The surface that this binder covers on ADP-ribose pyrophosphatase from Actinomycetes consists of a helix, the loop leading into it and a nearby strand. Small alanines lie among charged arginines and glutamates on the helix, while the loop offers a tryptophan and accessible backbone. The binder is a 70-residue minibinder that meets this surface mainly with its second and third helices.

Target sequence: MRDGAIRQLSTRVAYETPSIRVREDEVLWPNGDRGVYSVVERDDYALVLPRERGGFWLVEQFRYPVGRRAWEFPAGAWPHGSAGGTSEALARAELREETGLRAGRLTHLGRLAEAYGFVAKSVDVFLAEELAHGAHEREATEQDMRQQWFSDDEVAAMVRSGAIVETAALAALTLFWVERAATL

Starting binder sequence: MEEIGKILKDPELSDEALEEGIENLHILSDDIYKSGLGEIDGYEIDEVFDVLNEVYDYRRERKERQEREQ

This is the structural model for those sequences.
Amino acid sequence: MRDGAIRQLSTRVAYETPSIRVREDEVLWPNGDRGVYSVVERDDYALVLPRERGGFWLVEQFRYPVGRRAWEFPAGAWPHGSAGGTSEALARAELREETGLRAGRLTHLGRLAEAYGFVAKSVDVFLAEELAHGAHEREATEQDMRQQWFSDDEVAAMVRSGAIVETAALAALTLFWVERAATL
Amino acid sequence: MEEIGKILKDPELSDEALEEGIENLHILSDDIYKSGLGEIDGYEIDEVFDVLNEVYDYRRERKERQEREQ
Repeated sequence: MRDGAIRQLSTRVAYETPSIRVREDEVLWPNGDRGVYSVVERDDYALVLPRERGGFWLVEQFRYPVGRRAWEFPAGAWPHGSAGGTSEALARAELREETGLRAGRLTHLGRLAEAYGFVAKSVDVFLAEELAHGAHEREATEQDMRQQWFSDDEVAAMVRSGAIVETAALAALTLFWVERAATL
Repeated sequence: MEEIGKILKDPELSDEALEEGIENLHILSDDIYKSGLGEIDGYEIDEVFDVLNEVYDYRRERKERQEREQ
């Protein structure tokens, strides 16, 4: 059976820095026509929902591309040049680095794609429970980051008001809420 | 790394020694992460977290058993 795939005929790097890579591919559409597809490549990352006491720990930082501060969940990719590891190891490392939290239980909720019409980047979403608190180890770019616990009602209000707007954060909450409903 | 997991899942180990062992594994994982090399002394970060997961499962089962016996 034909799967409707678009075939890559050739590729070139159109733009590259240490943080972002843009390629332009010559492609063959399923109907046999040739075209160009531009793809933005970014590192995959992990996102963690740190949960206790009927609520979540969130972090807040300034987001340069949108020019404002926003409440998010702890998240990140392996440091540039590191040997890396599994997405679970990344989730635990990023949770500890940004919040100082250690999870006794870490559950994979799902793998999401971001802006997949033109971005090659995935997010693994984890629920972190049985939390223990310790010192955080934030990077230089994260020095203005704040952290705060919010109840479920407060998080819902933040979603309604636009205090939480990052799409991966909203999608992660959706995965959590769906999982919770399925386990009743 | 496997041997450390066996030591920490010893039923004769005190609660304090178990918690100290868990914290030491977190410290090791943090050191590996900061190094950027993916390992220290042959212990890879994924291996450390695999053992942590096993030890956390054991600790949970141990606590549940203790609560049933009270």

Every structure and every effect on binding described here comes from computation, not from experiment. Each variant mutates the running best, which is initially the starting binder.

Variant 1 makes p.Phe49Asn in helix 3, and predicted affinity falls. The phenylalanine rests against target Ala89 and Arg92. Losing that nonpolar contact may be the cost, but the variant cannot be placed reliably, so the asparagine's contacts are unknown.

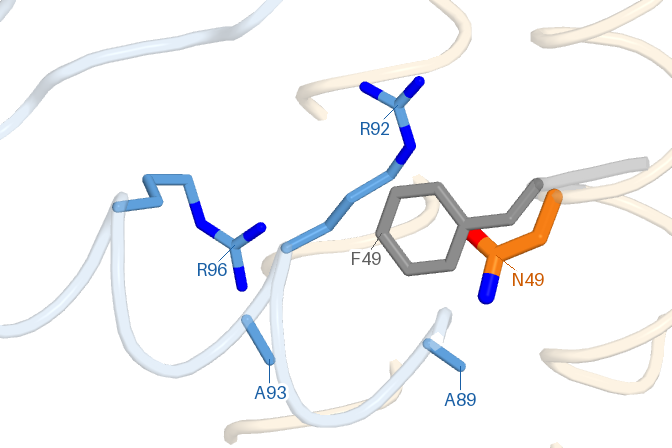
Mutation p.Phe49Asn is overlaid on the earlier pose, with the old side chain gray, the new one orange and target residues, including Ala89 and Arg92, blue. Here and below, any dashes link polar atoms that lie close in one sampled model; the text goes by what most predictions agree on, which may be fewer bonds.

Variant 2 combines p.Asp30Phe and p.Tyr33Phe in helix 2 with p.Asn53Ser in helix 3, and is expected to hurt. Binder Asp30 forms a salt bridge with target Arg96, Tyr33 hydrogen-bonds to target Glu94 and Glu97, and Asn53 to target Glu88 and Arg92. Removing or shortening these polar groups plausibly explains the loss, though the new pose is uncertain and no single mutation can be blamed.

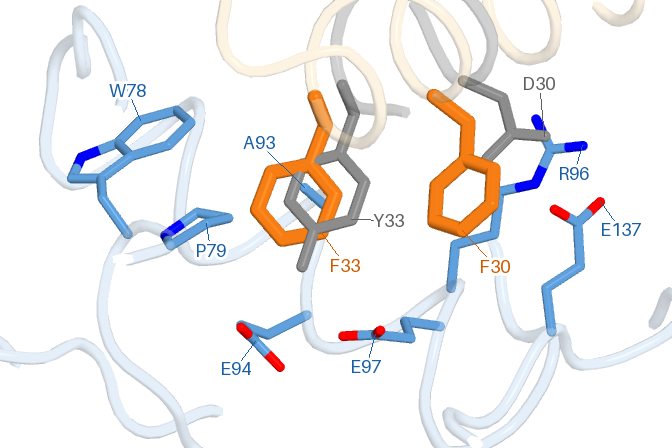
Mutations p.Tyr33Phe and p.Asp30Phe are shown with target Trp78, Glu94, Arg96 and Glu97.

Variant 3 carries p.Tyr33Arg, p.Leu37Asn and p.Phe49Glu, and its predicted affinity is lower. Binder Tyr33 lies against target Trp78, Pro79 and Ala93, whereas Leu37, in the binder's loop, only grazes target Ala83. Exchanging two aromatic rings for charged side chains probably sacrifices packing, but no dependable pose confirms this.

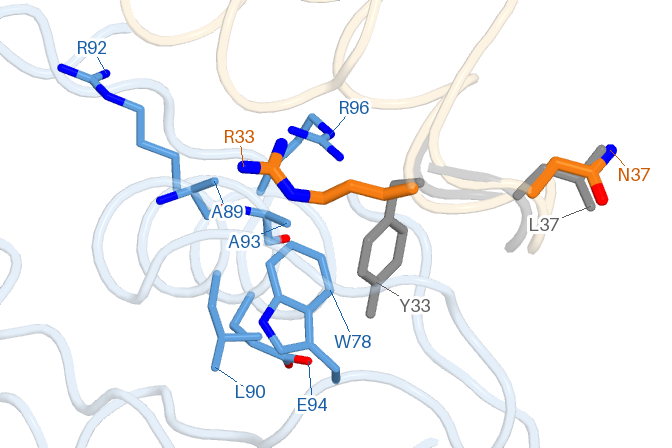
Mutations p.Tyr33Arg and p.Leu37Asn are overlaid on the earlier pose, with target Trp78, Ala93 and Glu94.

In variant 4, p.Glu23Trp, p.His26Trp and p.Tyr33Arg, all in helix 2, are together expected to hurt. Binder Glu23 pairs with the charge of target Arg102, and binder His26 leans on the same arginine. Tryptophan cannot keep that salt bridge, and the tyrosine ring is again gone. Where the replacements settle is unresolved.

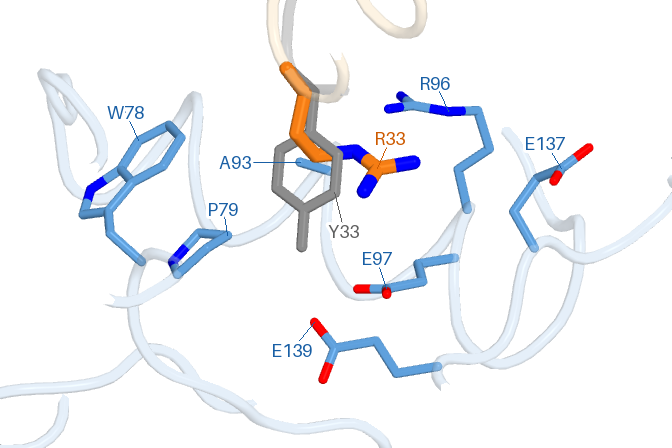
Mutation p.Tyr33Arg is overlaid on the earlier pose, with target Trp78, Pro79, Arg96 and Glu97.

Variant 5 introduces p.Ser29Phe in helix 2, and predicted affinity is lower. The serine has no lasting contact with the target, and the variant has no trustworthy pose, so contacts do not explain this result.

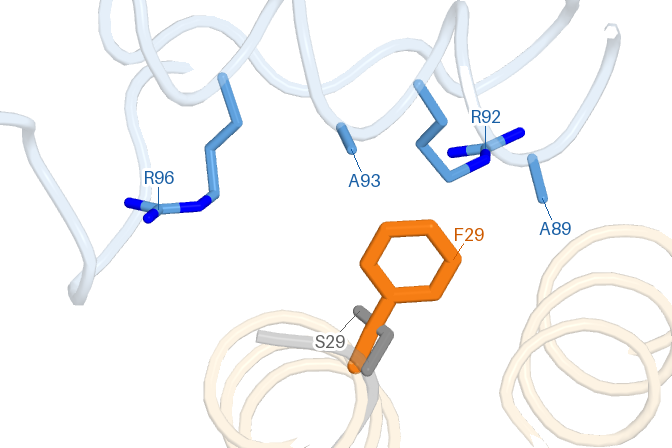
Mutation p.Ser29Phe is shown with target Ala89, Arg92, Ala93 and Arg96.

Variant 6 joins p.His26Asn, p.Ser29Phe and p.Tyr58His, and predicted affinity rises greatly. Binder Phe29 now covers target Ala89, Arg92 and Ala93, where the small alanines plausibly leave room for a ring. Binder Asn26 touches target Arg102 as the histidine does, and position 58 in helix 3 makes no steady contact before or after. Elsewhere, binder Asp30 gains a salt bridge to target Arg102, Phe49 extends its packing to target Glu88 and Leu106, and Tyr33 loses its packing against target Glu97.

Since p.Ser29Phe alone is expected to hurt, any benefit from the ring appears to depend on one or both accompanying mutations. All three are carried forward in the new running best.

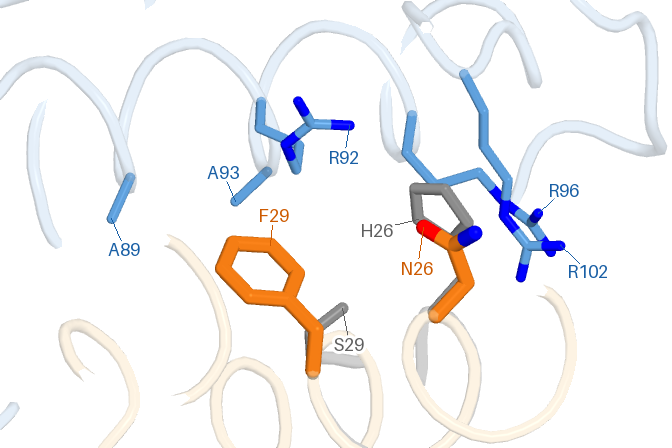
Mutations p.His26Asn and p.Ser29Phe are shown with target Ala89, Arg92, Ala93 and Arg102.

Variant 7 places p.Gly38Phe in the loop between helices 2 and 3, and predicted affinity falls steeply. The glycine only brushes target Ala83. A bulky residue may crowd this spot or distort a turn that needs glycine's flexibility, although the variant's placement is too uncertain to tell.

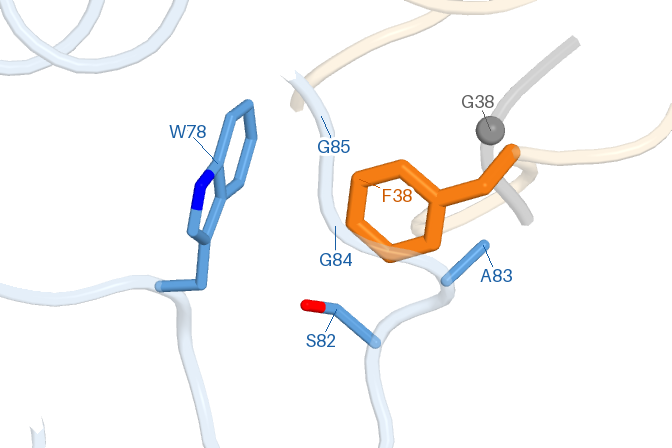
Mutation p.Gly38Phe is overlaid on the earlier pose, with target Trp78 and Ser82 through Gly85.

Variant 8 applies p.Phe49Asn to the running best, and predicted affinity is much higher. The ring's packing against target Glu88, Arg92 and Leu106 gives way to hydrogen bonds with Glu88 and Arg92, while contact with target Ala89 remains. An amide both donates and accepts hydrogen bonds, which suits this acidic and basic pair. Binder Leu52 also gains contact with target Arg92, and binder Asn53 a hydrogen bond to target Glu88. Against this, binder Asp50 approaches the like charge of Glu88, and binder Lys34 loses its salt bridge to target Glu137.

The same mutation has the opposite effect in variant 1. One reading is that Phe29 now supplies the packing on the target helix, freeing binder position 49 for a polar role. Asn49 is kept in the running best.

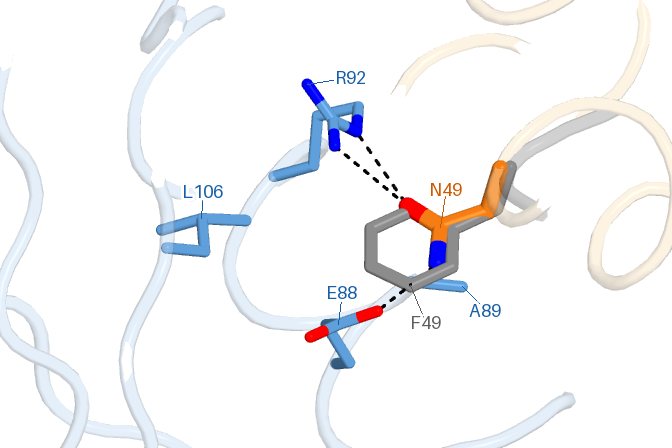
Mutation p.Phe49Asn is shown with target Glu88, Ala89, Arg92 and Leu106.

Variant 9, p.Phe29Thr, is expected to hurt a great deal. No reliable pose emerges, but threonine is probably too small to replace the ring across target Ala89, Arg92 and Ala93.

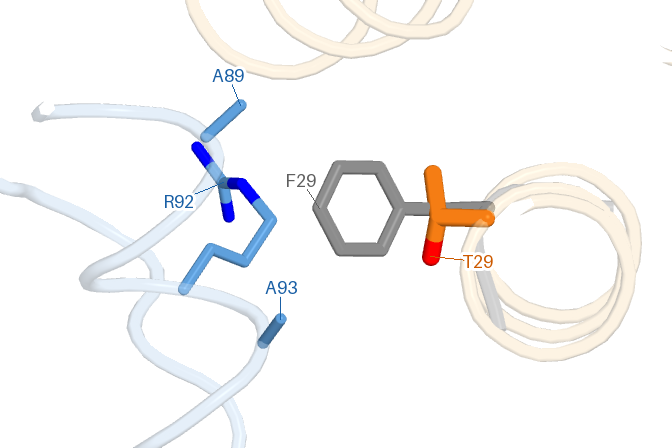
Mutation p.Phe29Thr is overlaid on the earlier pose, with target Ala89, Arg92 and Ala93.

With p.Glu23Tyr, variant 10 leaves predicted affinity about the same. The salt bridge to target Arg102 disappears, and the tyrosine finds no steady partner. That bridge seems dispensable, perhaps because binder Asp30 also pairs with the arginine. The running best retains Glu23.

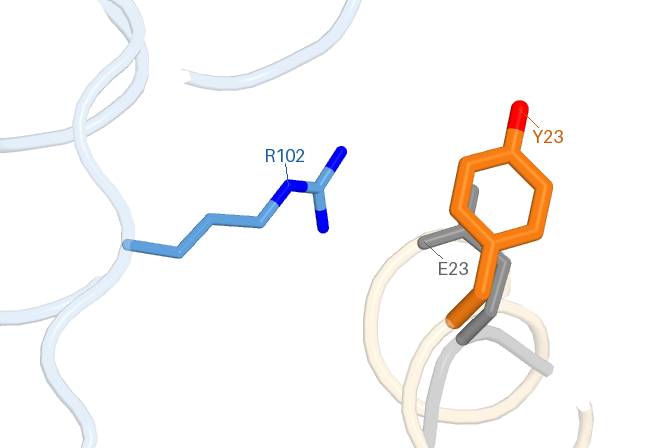
Mutation p.Glu23Tyr is shown with target Arg102.

Variant 11 makes p.Asn26Gln, and predicted affinity is far lower. Whereas asparagine sits against target Arg102, glutamine contacts target Ala89 and Arg92 and hydrogen-bonds to the Ala89 backbone. The binder adopts a different pose, suggesting that the longer amide fits the previous arrangement poorly. A new hydrogen bond need not mean a better interface.

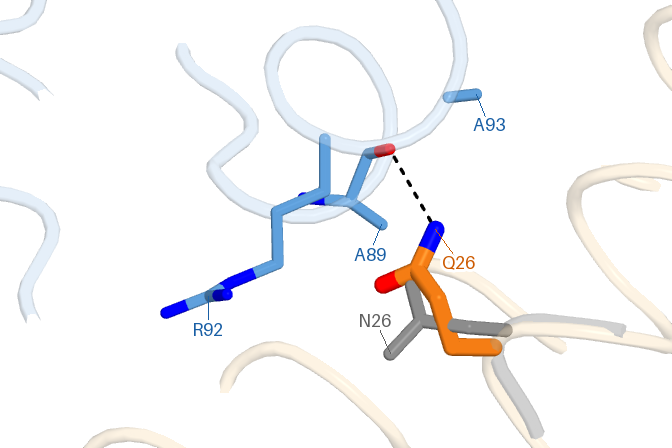
Mutation p.Asn26Gln is shown with target Ala89, Arg92 and Ala93, the old binder overlaid on the new pose.

In variant 12, p.Phe29His, predicted affinity falls sharply. Histidine keeps a ring, but a smaller, more polar one that may cover target Ala89, Arg92 and Ala93 less well. This agrees with the threonine result, although here too the pose is undetermined.

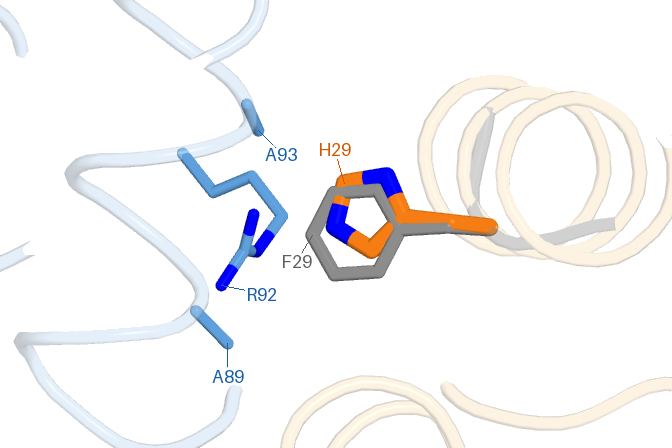
Mutation p.Phe29His is overlaid on the earlier pose, with target Ala89, Arg92 and Ala93.

Variant 13 carries p.Asn49Tyr, and predicted affinity is much lower. Tyrosine lies against target Glu88, Ala89, Arg92 and Leu106, as phenylalanine does in variant 6. The asparagine's hydrogen bonds vanish, along with the one from binder Asn53 to target Glu88. With Phe29 present, polar bonding here appears to be worth more than aromatic packing.

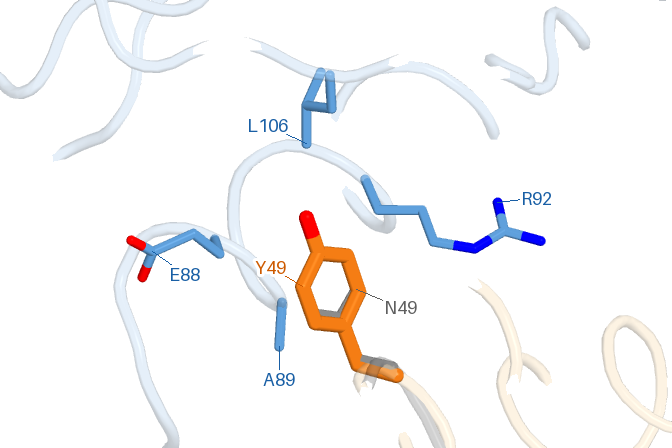
Mutation p.Asn49Tyr is shown with target Glu88, Ala89, Arg92 and Leu106.

Variant 14, p.Asn26Asp, is expected to hurt. Aspartate keeps the contact with target Arg102 and adds a salt bridge to it, while binder Lys34 regains its bridge to target Glu137. These gains do not account for the loss. Possibly another negative charge is costly near binder Glu23 and Asp30.

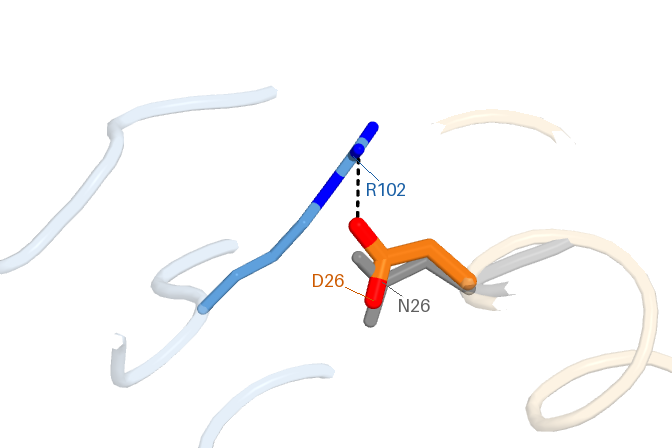
Mutation p.Asn26Asp is shown with target Arg102.

Variant 15 alters helix 3 with p.Asp46His, p.Asn49Ile and p.Asn53Asp, and predicted affinity falls a long way. Binder Asp46 nestles against target Gly85 and Thr86, hydrogen-bonding to the threonine's backbone and side chain, and both asparagines bond to target Glu88 and Arg92. The mutations probably disrupt this network and bring a negative charge near Glu88, but the pose is unreliable and their effects cannot be separated.

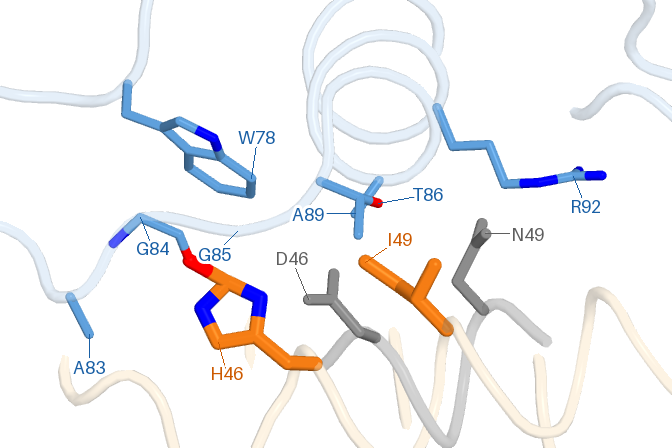
Mutations p.Asn49Ile and p.Asp46His are overlaid on the earlier pose, with target Gly85, Thr86, Ala89 and Arg92.

The best design overall is variant 8, which carries p.His26Asn, p.Ser29Phe, p.Phe49Asn and p.Tyr58His. Its predicted affinity is far higher than that of the starting binder, and its interface is modelled with confidence.

Final binder sequence: MEEIGKILKDPELSDEALEEGIENLNILFDDIYKSGLGEIDGYEIDEVNDVLNEVYDHRRERKERQEREQ

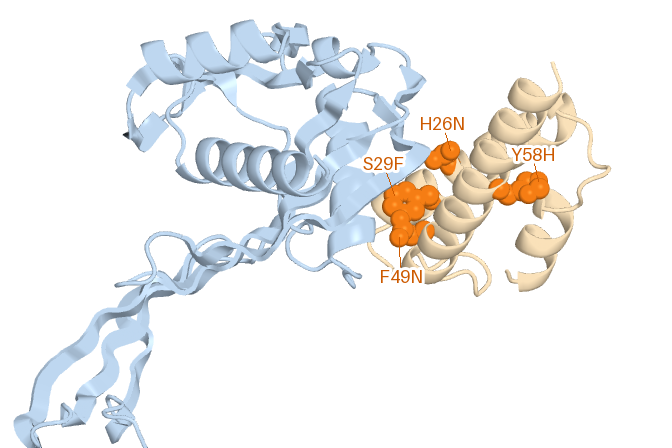
The whole final complex is shown with the target pale blue, the binder pale orange and the side chains that differ from the start as orange spheres.

Against this target, the predictions favor a large nonpolar ring at binder position 29, over target Ala89, Arg92 and Ala93, in combination with a short neutral amide at 26. In that setting they favor asparagine at 49, which joins binder Asn53 in bonding to target Glu88 and Arg92. Binder position 23 tolerates losing its charge, and the contribution of His58 is unknown.

The favored interface also retains binder Asp30 against target Arg96 and Arg102, Tyr33 against target Trp78, Glu94 and Glu97, and Asp46 against target Thr86, although these are only mutated in groups. Binder Gly36, Ile45, Tyr56 and Arg60 add untested contacts. The predictions disfavor a bulky ring at binder position 38 and, once Phe29 and its companions are in place, a smaller polar residue at 29, a longer amide or an acid at 26, and an aromatic ring at 49.